Changing an antibody Fv against a bacterial TRX domain, variant by variant

The surface this Fv covers lies toward the N-terminal end of a bacterial spermatogenesis-associated protein 20-like TRX domain-containing protein. The heavy chain sits mostly over the opening loop and the short helical stretches after it, while the light chain lies mainly along a helix rich in aspartate and glutamate. All structures and binding outcomes here are computational estimates, and none has been measured.

Target sequence: MKIPNQLADSRSPYLLQHADNPVDWKTWSEPAFDEARDLDVPIFLSIGYSTCHWCHVMAHESFENEKIAAEMNDRFVNIKVDLEERPDVDRIYMAYVQSLTGSGGWPMSVWLTPDRKPFYGGTYFPLTTVAGG

Starting Fv: VH: EVQLQESGPSLVKPSQTLSLTCSVTGDSITNGAWSWIRKFPGNKLEYMGYISYSGTTYYHPSLKSRISITRDTSKNQHYLQLSSVTTEDTATYYCANFSLEYWGEGTLVTVSA VL: DIVLTQSPATLSVTPGDSVSLSCRASQSVITDLHWYQQKSHESPRLLIKYAKYLESGIPSRFSGSGSGTDFTLSINSVETEDFGMYFCQQSRSRLLTFGGGTKLEIK

Computed backbone of the complex, before any changes:
């Protein structure tokens, strides 16, 4: 049964494309951070944009996969960001990924503490094993 | 600003199909998911279901055999149909966005012989 | 189904009083609990989302607190326009449910 996640109210074409993912995507918001704190789990942050080819490939491989999504929903608060809506968020975490890996790009995957401090990340990831912190 | 307006008959006979229209202005209905809610006499609210931006639907389990939510993107409208109604379906019917942040004005539908 | 139980069913107050309305969930909703006001002949109006975040345009005399199963809507110094019905609603389950409501009425 397909049940939309929180992105179903978004005005972003990119976020709407992921509203039917089995991943329980939330927006970049204080309530999402509160949930991560209350559950004491990391945040998985995914950043992309609507015409990003590799963002759609990653969604097909990982975020549309029921088994991967169930693991992600169990272990993380999952937040999806459209860089066109939040270039400020994109800039902060792209700087981290560049410092960590020596390169940047999209899709970007970053794992955060509930206080939004990054501790792992990269660009394109096949999420066959969900990393956590 | 997104605005929603319900329309349809205010009186429906038992065993007939209740049909309502939600007209949306200020946004395209392909930019989100849209919900139907009803409020019974006695102030009981019931979430009825939604239609997603892609056209997929979710229905309250107790209504699943009788409810249909559809849309016409060219008219920017979505529709509620509830079949085989009884007097217990008398309620004020609302449309709203998925997260129930924006509500229509509501329309009272009375089911009476 | 997640059942939300609101208490009291009716609360009679004089303008200027401060009040608290309770909403209790049958299982944890974490912070996915929202509060609505509905005045006679009006549609529900979202007051507070995610337990404590006040919607834009809602007076600061409204506040929310709680997490898990126990939630409170507080109104500091009730004004005459505040009388009406108040509902809680959870979004933790995708089958959204509402509380039975609390009627706030003039004493």
């Amino acid at each position: 049964m397909k049940i939309p996640n929180q992105l179903a109210d978004s005005r972003s074409p990119y976020l709407l494309q992921h509203a039917d993912n089995p991943v329980d995507w939330k927006t970049w918001s204080e309530p999402a951070f509160d949930e991560a704190r209350d559950l004491d789990v990391p945040i998985f942050l995914s950043i992309g944009y609507s015409t990003c080819h590799w963002c759609h490939v990653m969604a097909h491989e990982s975020f549309e996969n029921e088994k991967i999504a169930a693991e992600m929903n169990d272990r993380f608060v999952n937040i999806k960001v459209d860089l066109e809506e939040r270039p400020d968020v994109d800039r902060i975490y792209m700087a981290y990924v560049q410092s960590l890996t020596g390169s940047g790009g999209w899709p970007m995957s970053v794992w955060l503490t509930p206080d939004r401090k990054p501790f792992y990340g990269g660009t394109y990831f096949p999420l066959t094993t969900v990393a956590g912190g | 600003e997104v605005q929603l307006q319900e329309s349809g008959p205010s009186l429906v006979k038992p065993s007939q199909t209740l049909s309502l229209t939600c007209s949306v202005t200020g946004d395209s209905i392909t930019n989100g998911a849209w919900s139907w809610i009803r409020k019974f006499p006695g102030n009981k609210l019931e979430y009825m279901g939604y239609i997603s931006y892609s056209g997929t639907t979710y229905y309250h389990p107790s209504l699943k055999s009788r409810i249909s939510i559809t849309r016409d993107t060219s008219k920017n409208q979505h529709y509620l149909q509830l079949s085989s109604v009884t007097t217990e379906d008398t309620a004020t019917y609302y449309c709203a966005n998925f997260s129930l942040e924006y509500w229509g004005e509501g329309t009272l539908v009375t089911v009476s012989a | 189904d997640i059942v939300l139980t609101q208490s009291p069913a009716t609360l009679s107050v004089t303008p200027g009083d401060s009040v608290s309305l309770s909403c209790r969930a049958s299982q944890s909703v974490i912070t996915d609990l929202h509060w609505y006001q509905q005045k006679s002949h009006e549609s529900p109006r979202l007051l507070i989302k995610y337990a404590k975040y006040l919607e834009s345009g809602i007076p600061s005399r409204f506040s929310g607190s709680g997490s898990g199963t126990d939630f409170t809507l507080s109104i500091n110094s009730v004004e005459t326009e505040d009388f009406g019905m108040y509902f809680c609603q959870q979004s933790r389950s995708r089958l959204l449910t509402f509380g039975g409501g609390t009627k706030l009425e003039i004493k």

Binder residues carry H: or L: for the heavy or light chain, and target residues have no prefix. Numbering is sequential along each chain. Each variant is made from, and compared with, the parent, meaning the best design up to that point.

1. The effect of H:Tyr50His on target engagement is a predicted drop relative to the parent. This CDR-H2 tyrosine hydrogen bonds to the backbone of Lys2 and rests against Ile3 and Pro4 in the opening loop. The histidine variant cannot be placed reliably, so its contacts are unknown. A smaller, more polar ring may be a poor partner for those nonpolar side chains.

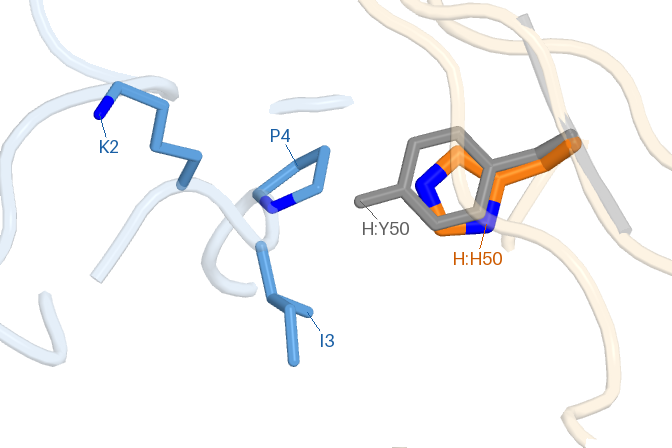
H:Tyr50His beside Lys2, Ile3 and Pro4, with the old side chain in gray, the new one in orange and target residues in blue. These views use one predicted model apiece and draw its polar contacts as dashes; a bond that most other predictions lack is treated as absent in the text.

2. What H:Tyr53Ser is predicted to do to binding is weaken it. The tyrosine, also in CDR-H2, lies against Leu16 and hydrogen bonds to its backbone. Again there is no trustworthy model of the variant complex, but serine is probably too short to cover the leucine or put a hydroxyl in the same place.

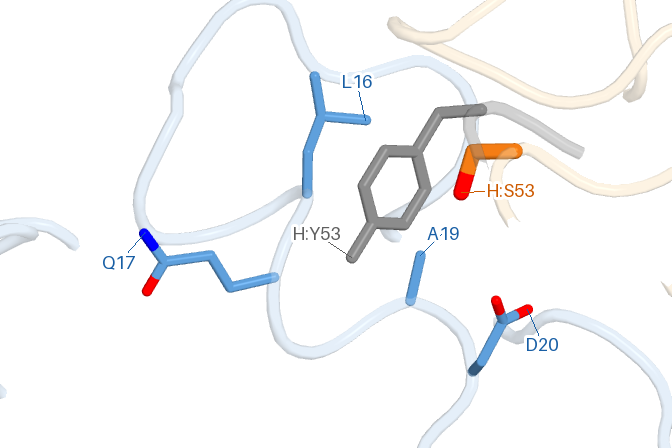
H:Tyr53Ser with Leu16, Gln17, Ala19 and Asp20.

3. Carrying L:Thr31Arg, the binder is predicted to interact more strongly than the parent does. The CDR-L1 threonine only grazes Pro31 and Asp38, whereas arginine lies along Asp34 and Asp38 and forms salt bridges with them. A long, positive side chain is a natural fit for carboxylates one helical turn apart, which likely explains the gain. This variant becomes the parent.

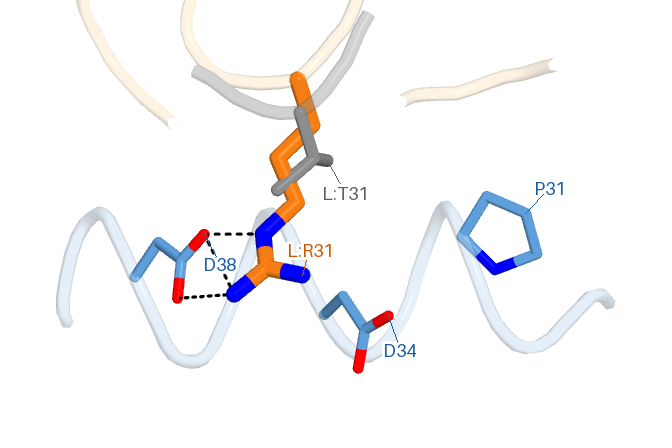
L:Thr31Arg with Pro31, Asp34 and Asp38.

4. Benchmarked against the parent, H:Phe98Leu ranks far lower for predicted binding. The CDR-H3 phenylalanine nestles against Pro4, Ala8 and Asp9, where the opening loop leads into a helix. The leucine variant has no dependable placement. Leucine is still hydrophobic, so I suspect the ring's size and flat shape matter here.

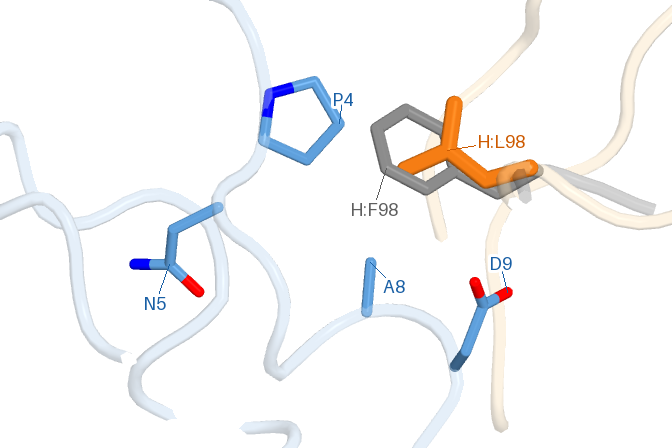
H:Phe98Leu with Pro4, Asn5, Ala8 and Asp9.

5. The effect of H:Tyr53Lys + H:Phe98Leu on target engagement is a large predicted reduction. The pair removes the ring next to Leu16 along with the one over Pro4, Ala8 and Asp9, and the resulting complex is too uncertain to read. Since H:Phe98Leu alone already brings a large loss, this says little about the lysine.

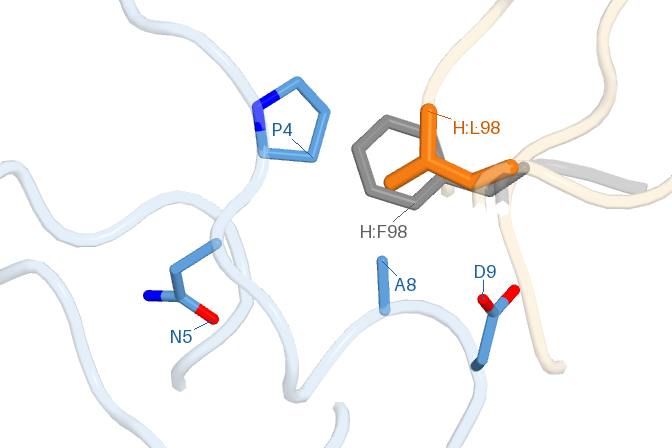
The H:Phe98Leu change of this pair, with Pro4, Asn5, Ala8 and Asp9.

6. What H:Tyr50Leu does to binding, by prediction, is strengthen it. Leucine gives up the hydrogen bond to the Lys2 backbone but stays against Pro4. Nearby, H:Tyr58 picks up contact with Lys2 and Pro4 and a hydrogen bond to Asp20. Taken with the histidine result, this suggests that nonpolar contact matters more at H:50 than the hydrogen bond, and that a compact side chain may let its neighbor settle in. The leucine is carried forward.

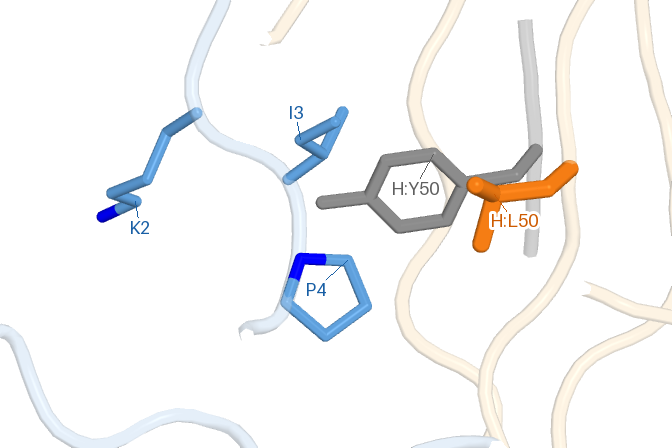
H:Tyr50Leu with Lys2, Ile3 and Pro4.

7. Carrying L:Arg94Ser, the binder has a predicted interaction that roughly matches the parent's. In the starting design this CDR-L3 arginine makes a salt bridge with Asp24 and a hydrogen bond to the Ile3 backbone, but in the parent it merely leans on Ile3, as serine does too. H:Phe98 also gains contact with Ile3, and L:Ile30 with Glu35. The charge seems dispensable here, but with nothing gained overall, the parent stays.

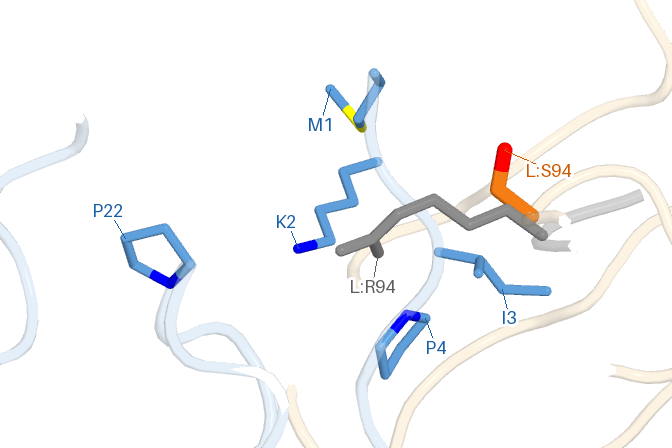
L:Arg94Ser with Met1, Lys2, Ile3, Pro4 and Pro22.

8. Set against the parent, H:Tyr58Arg ranks lower for predicted binding. This CDR-H2 tyrosine spans Lys2, Ile3 and Pro4 and hydrogen bonds to Asp20. Arginine instead reaches toward Met1 and Lys2, bonding to the Lys2 backbone, and makes no salt bridge with Asp20. Trading ring contact with Ile3 and Pro4 for a hold on the probably mobile chain tip looks like a poor exchange.

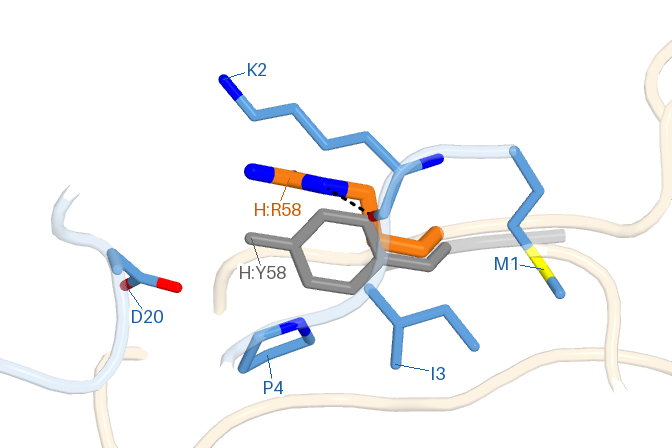
H:Tyr58Arg with Met1, Lys2, Ile3, Pro4 and Asp20.

9. The effect of L:Arg92Gln on target engagement is a steep predicted fall. This CDR-L3 arginine forms a salt bridge with Glu35, though it also sits near the positive Lys26. Glutamine makes no lasting contact with the target, and a new contact between L:Ile30 and Glu35 does not make up for that. The salt bridge appears to be worth much more than any repulsion from Lys26 costs.

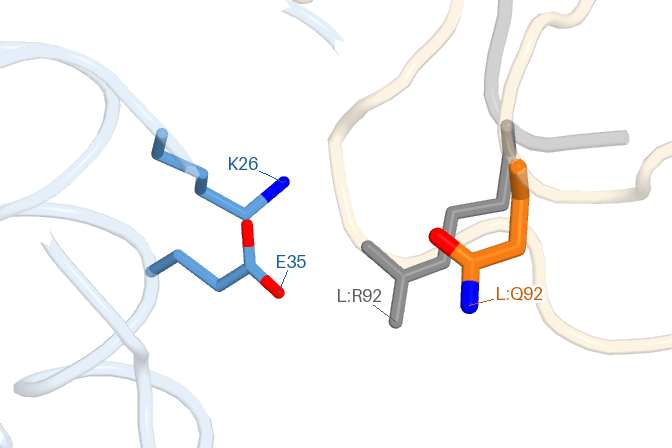
L:Arg92Gln with Lys26 and Glu35.

10. What H:Ala33Thr + L:Ile30Leu is expected to do to binding is strengthen it. In CDR-H1, alanine has a backbone-to-backbone hydrogen bond with Ala8, which threonine only brushes. In CDR-L1, leucine keeps isoleucine's contact with Leu39 and extends to Glu35. Elsewhere H:Tyr53 gains a hydrogen bond to Asp20 and L:Arg31 settles against Asp34, while H:Tyr58 lets go of Lys2, Pro4 and Asp20. Fuller coverage of the acidic helix may help, but neither change is tried alone, so the credit cannot be divided. Both go into the new parent.

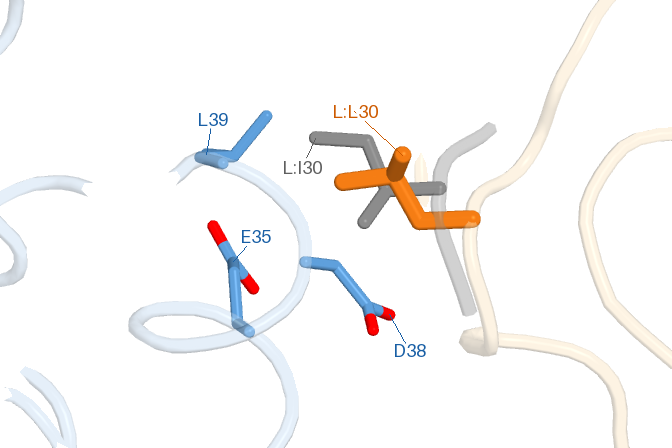
The L:Ile30Leu change of this pair, with Glu35, Asp38 and Leu39.

11. Carrying H:Phe98Leu on this newer parent, the binder is predicted to interact more weakly. Leucine touches Ala8 and Asp9 just as phenylalanine does. H:Leu50 loses Pro4, while H:Asp27 gains contact with Arg11, H:Tyr53 with Ala19, and H:Thr33 hydrogen bonds to the Ala8 backbone. These contacts do not clearly explain the loss, though its direction agrees with variant 4.

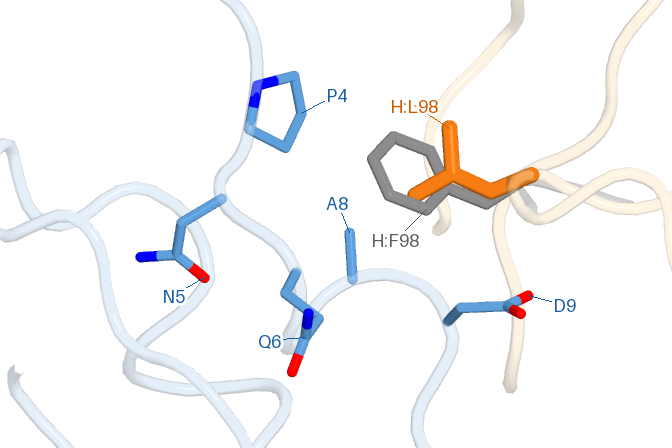
H:Phe98Leu with Pro4, Asn5, Gln6, Ala8 and Asp9.

12. Benchmarked against the parent, L:Tyr50Thr ranks far lower for predicted binding. This CDR-L2 tyrosine rests on Pro31 and hydrogen bonds to Gln6, linking separate helices of the target. Threonine still touches Pro31 but loses Gln6, presumably for lack of reach. H:Tyr53 also loses its bond to Asp20, and added contacts from H:Phe98 to Asn5 and L:Arg31 to Asp38 do not compensate.

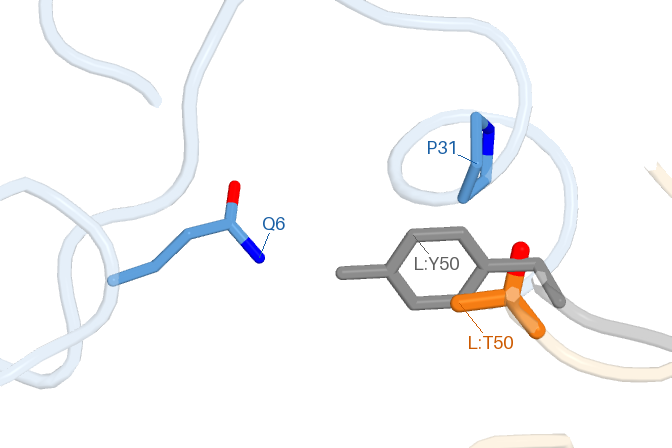
L:Tyr50Thr with Gln6 and Pro31.

13. The effect of L:Arg31Gln on target engagement is a predicted reduction. In this parent, arginine lies against Asp34 and forms a salt bridge with Asp38. Glutamine turns to Pro31 instead, touching it and bonding to its backbone, while H:Phe98 gains contact with Ile3. Both threonine and glutamine fall short of arginine here, which points to positive charge with enough reach as the useful feature.

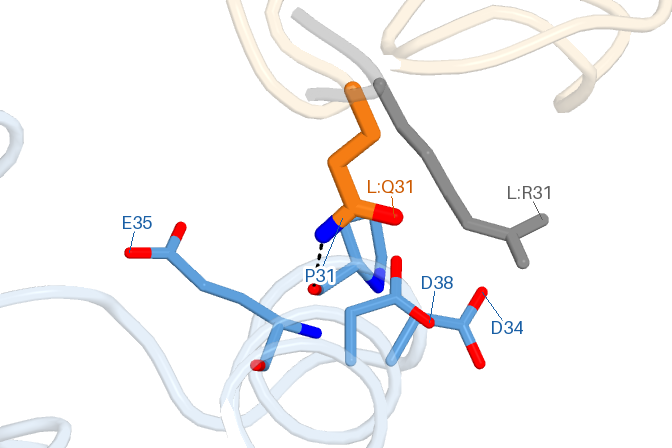
L:Arg31Gln with Pro31, Asp34, Glu35 and Asp38.

14. What H:Asn31Ile does to predicted binding is leave it about as it is. The CDR-H1 asparagine hardly meets Ser10 and Leu16, while isoleucine sits against Arg11 and Leu16. The extra contact brings no clear benefit, perhaps because it lies at the exposed edge of the interface. The parent keeps asparagine.

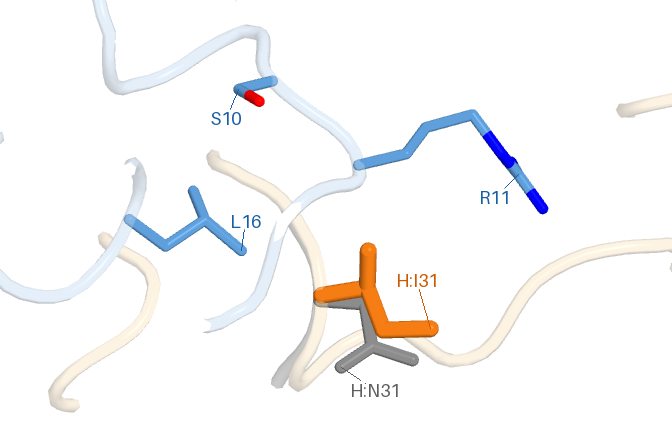
H:Asn31Ile with Ser10, Arg11 and Leu16.

15. Carrying H:Tyr53Lys + H:Phe98Leu on the current parent, the binder has a far weaker predicted interaction. Lysine keeps the Leu16 contact and the bond to its backbone but, despite its charge, loses tyrosine's contact and hydrogen bond with Asp20. Leucine shifts from Ala8 and Asp9 to Pro4. L:Arg31 gains a salt bridge with Asp34 and L:Arg92 moves away from Lys26, without rescuing the variant. The drop exceeds that of H:Phe98Leu alone in variant 11, suggesting that the lysine adds its own cost.

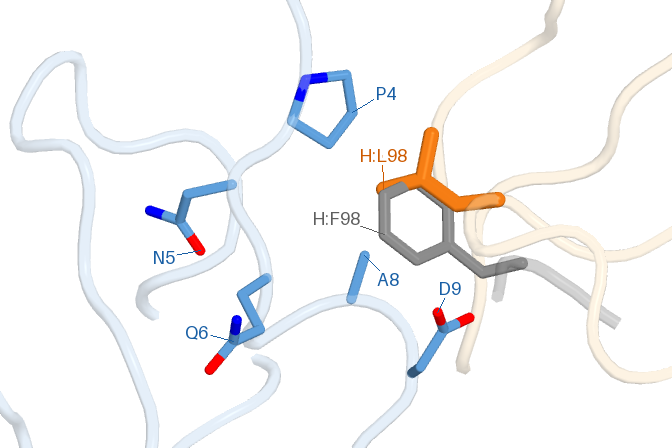
The H:Phe98Leu change of this pair, with Pro4, Asn5, Gln6, Ala8 and Asp9.

16. Compared with the parent, H:Ser52Pro + H:Thr57Val ranks about equally for predicted binding. Both positions are in CDR-H2. Serine and proline alike only skim Pro4, and neither threonine nor valine holds a contact with the target. H:Tyr53 loses its hydrogen bonds to the Leu16 backbone and Asp20, while H:Thr33 gains one to the Ala8 backbone, so the shifts may offset each other. The parent stays.

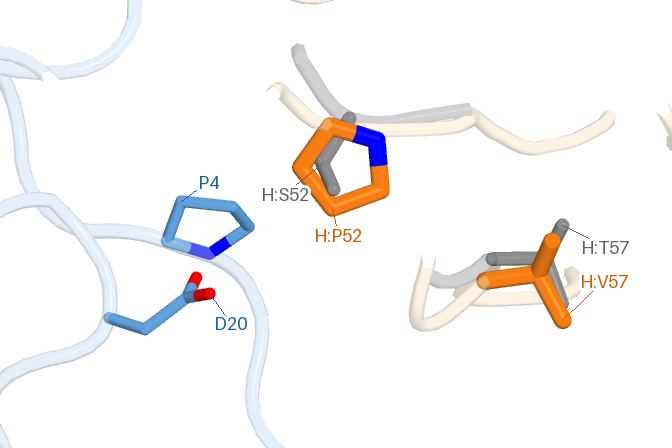
H:Ser52Pro + H:Thr57Val with Pro4 and Asp20.

The best design overall is variant 10, which differs from the start by H:Ala33Thr + H:Tyr50Leu + L:Ile30Leu + L:Thr31Arg. Its predicted binding is far better than that of the starting Fv, although confidence in the modelled interface is only moderate.

Final Fv: VH: EVQLQESGPSLVKPSQTLSLTCSVTGDSITNGTWSWIRKFPGNKLEYMGLISYSGTTYYHPSLKSRISITRDTSKNQHYLQLSSVTTEDTATYYCANFSLEYWGEGTLVTVSA VL: DIVLTQSPATLSVTPGDSVSLSCRASQSVLRDLHWYQQKSHESPRLLIKYAKYLESGIPSRFSGSGSGTDFTLSINSVETEDFGMYFCQQSRSRLLTFGGGTKLEIK

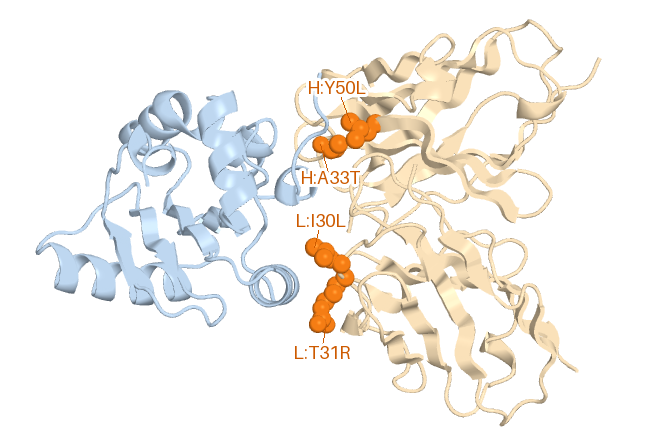
The whole final complex, with the target in pale blue, the binder in pale orange and the side chains that differ from the start as orange spheres.

So what does this target want? Along the acidic helix, the predictions favor long, positive side chains: L:Arg31 by Asp34 and Asp38, and L:Arg92 by Glu35. They also favor aromatic rings at H:Phe98 over Ala8 and Asp9, H:Tyr53 by Leu16 and Asp20, H:Tyr58 at Ile3, and L:Tyr50 between Gln6 and Pro31. Against Pro4, leucine at H:50 fares better than tyrosine or histidine. L:Leu30, beside Glu35 and Leu39, and H:Thr33 are supported only as a pair. Hydrogen bonds from H:Asn97 and H:Ser99 to Asp9, and from L:Tyr53 to Asp34, appear in both the starting and final models but are never tested.

The changes tried at H:31, H:52, H:57 and L:94 make little predicted difference. The predictions argue against neutralizing L:Arg31 or L:Arg92, shrinking the rings at H:53, H:98 or L:50, and swapping H:Tyr53 or H:Tyr58 for a positive residue just because Asp20 is near.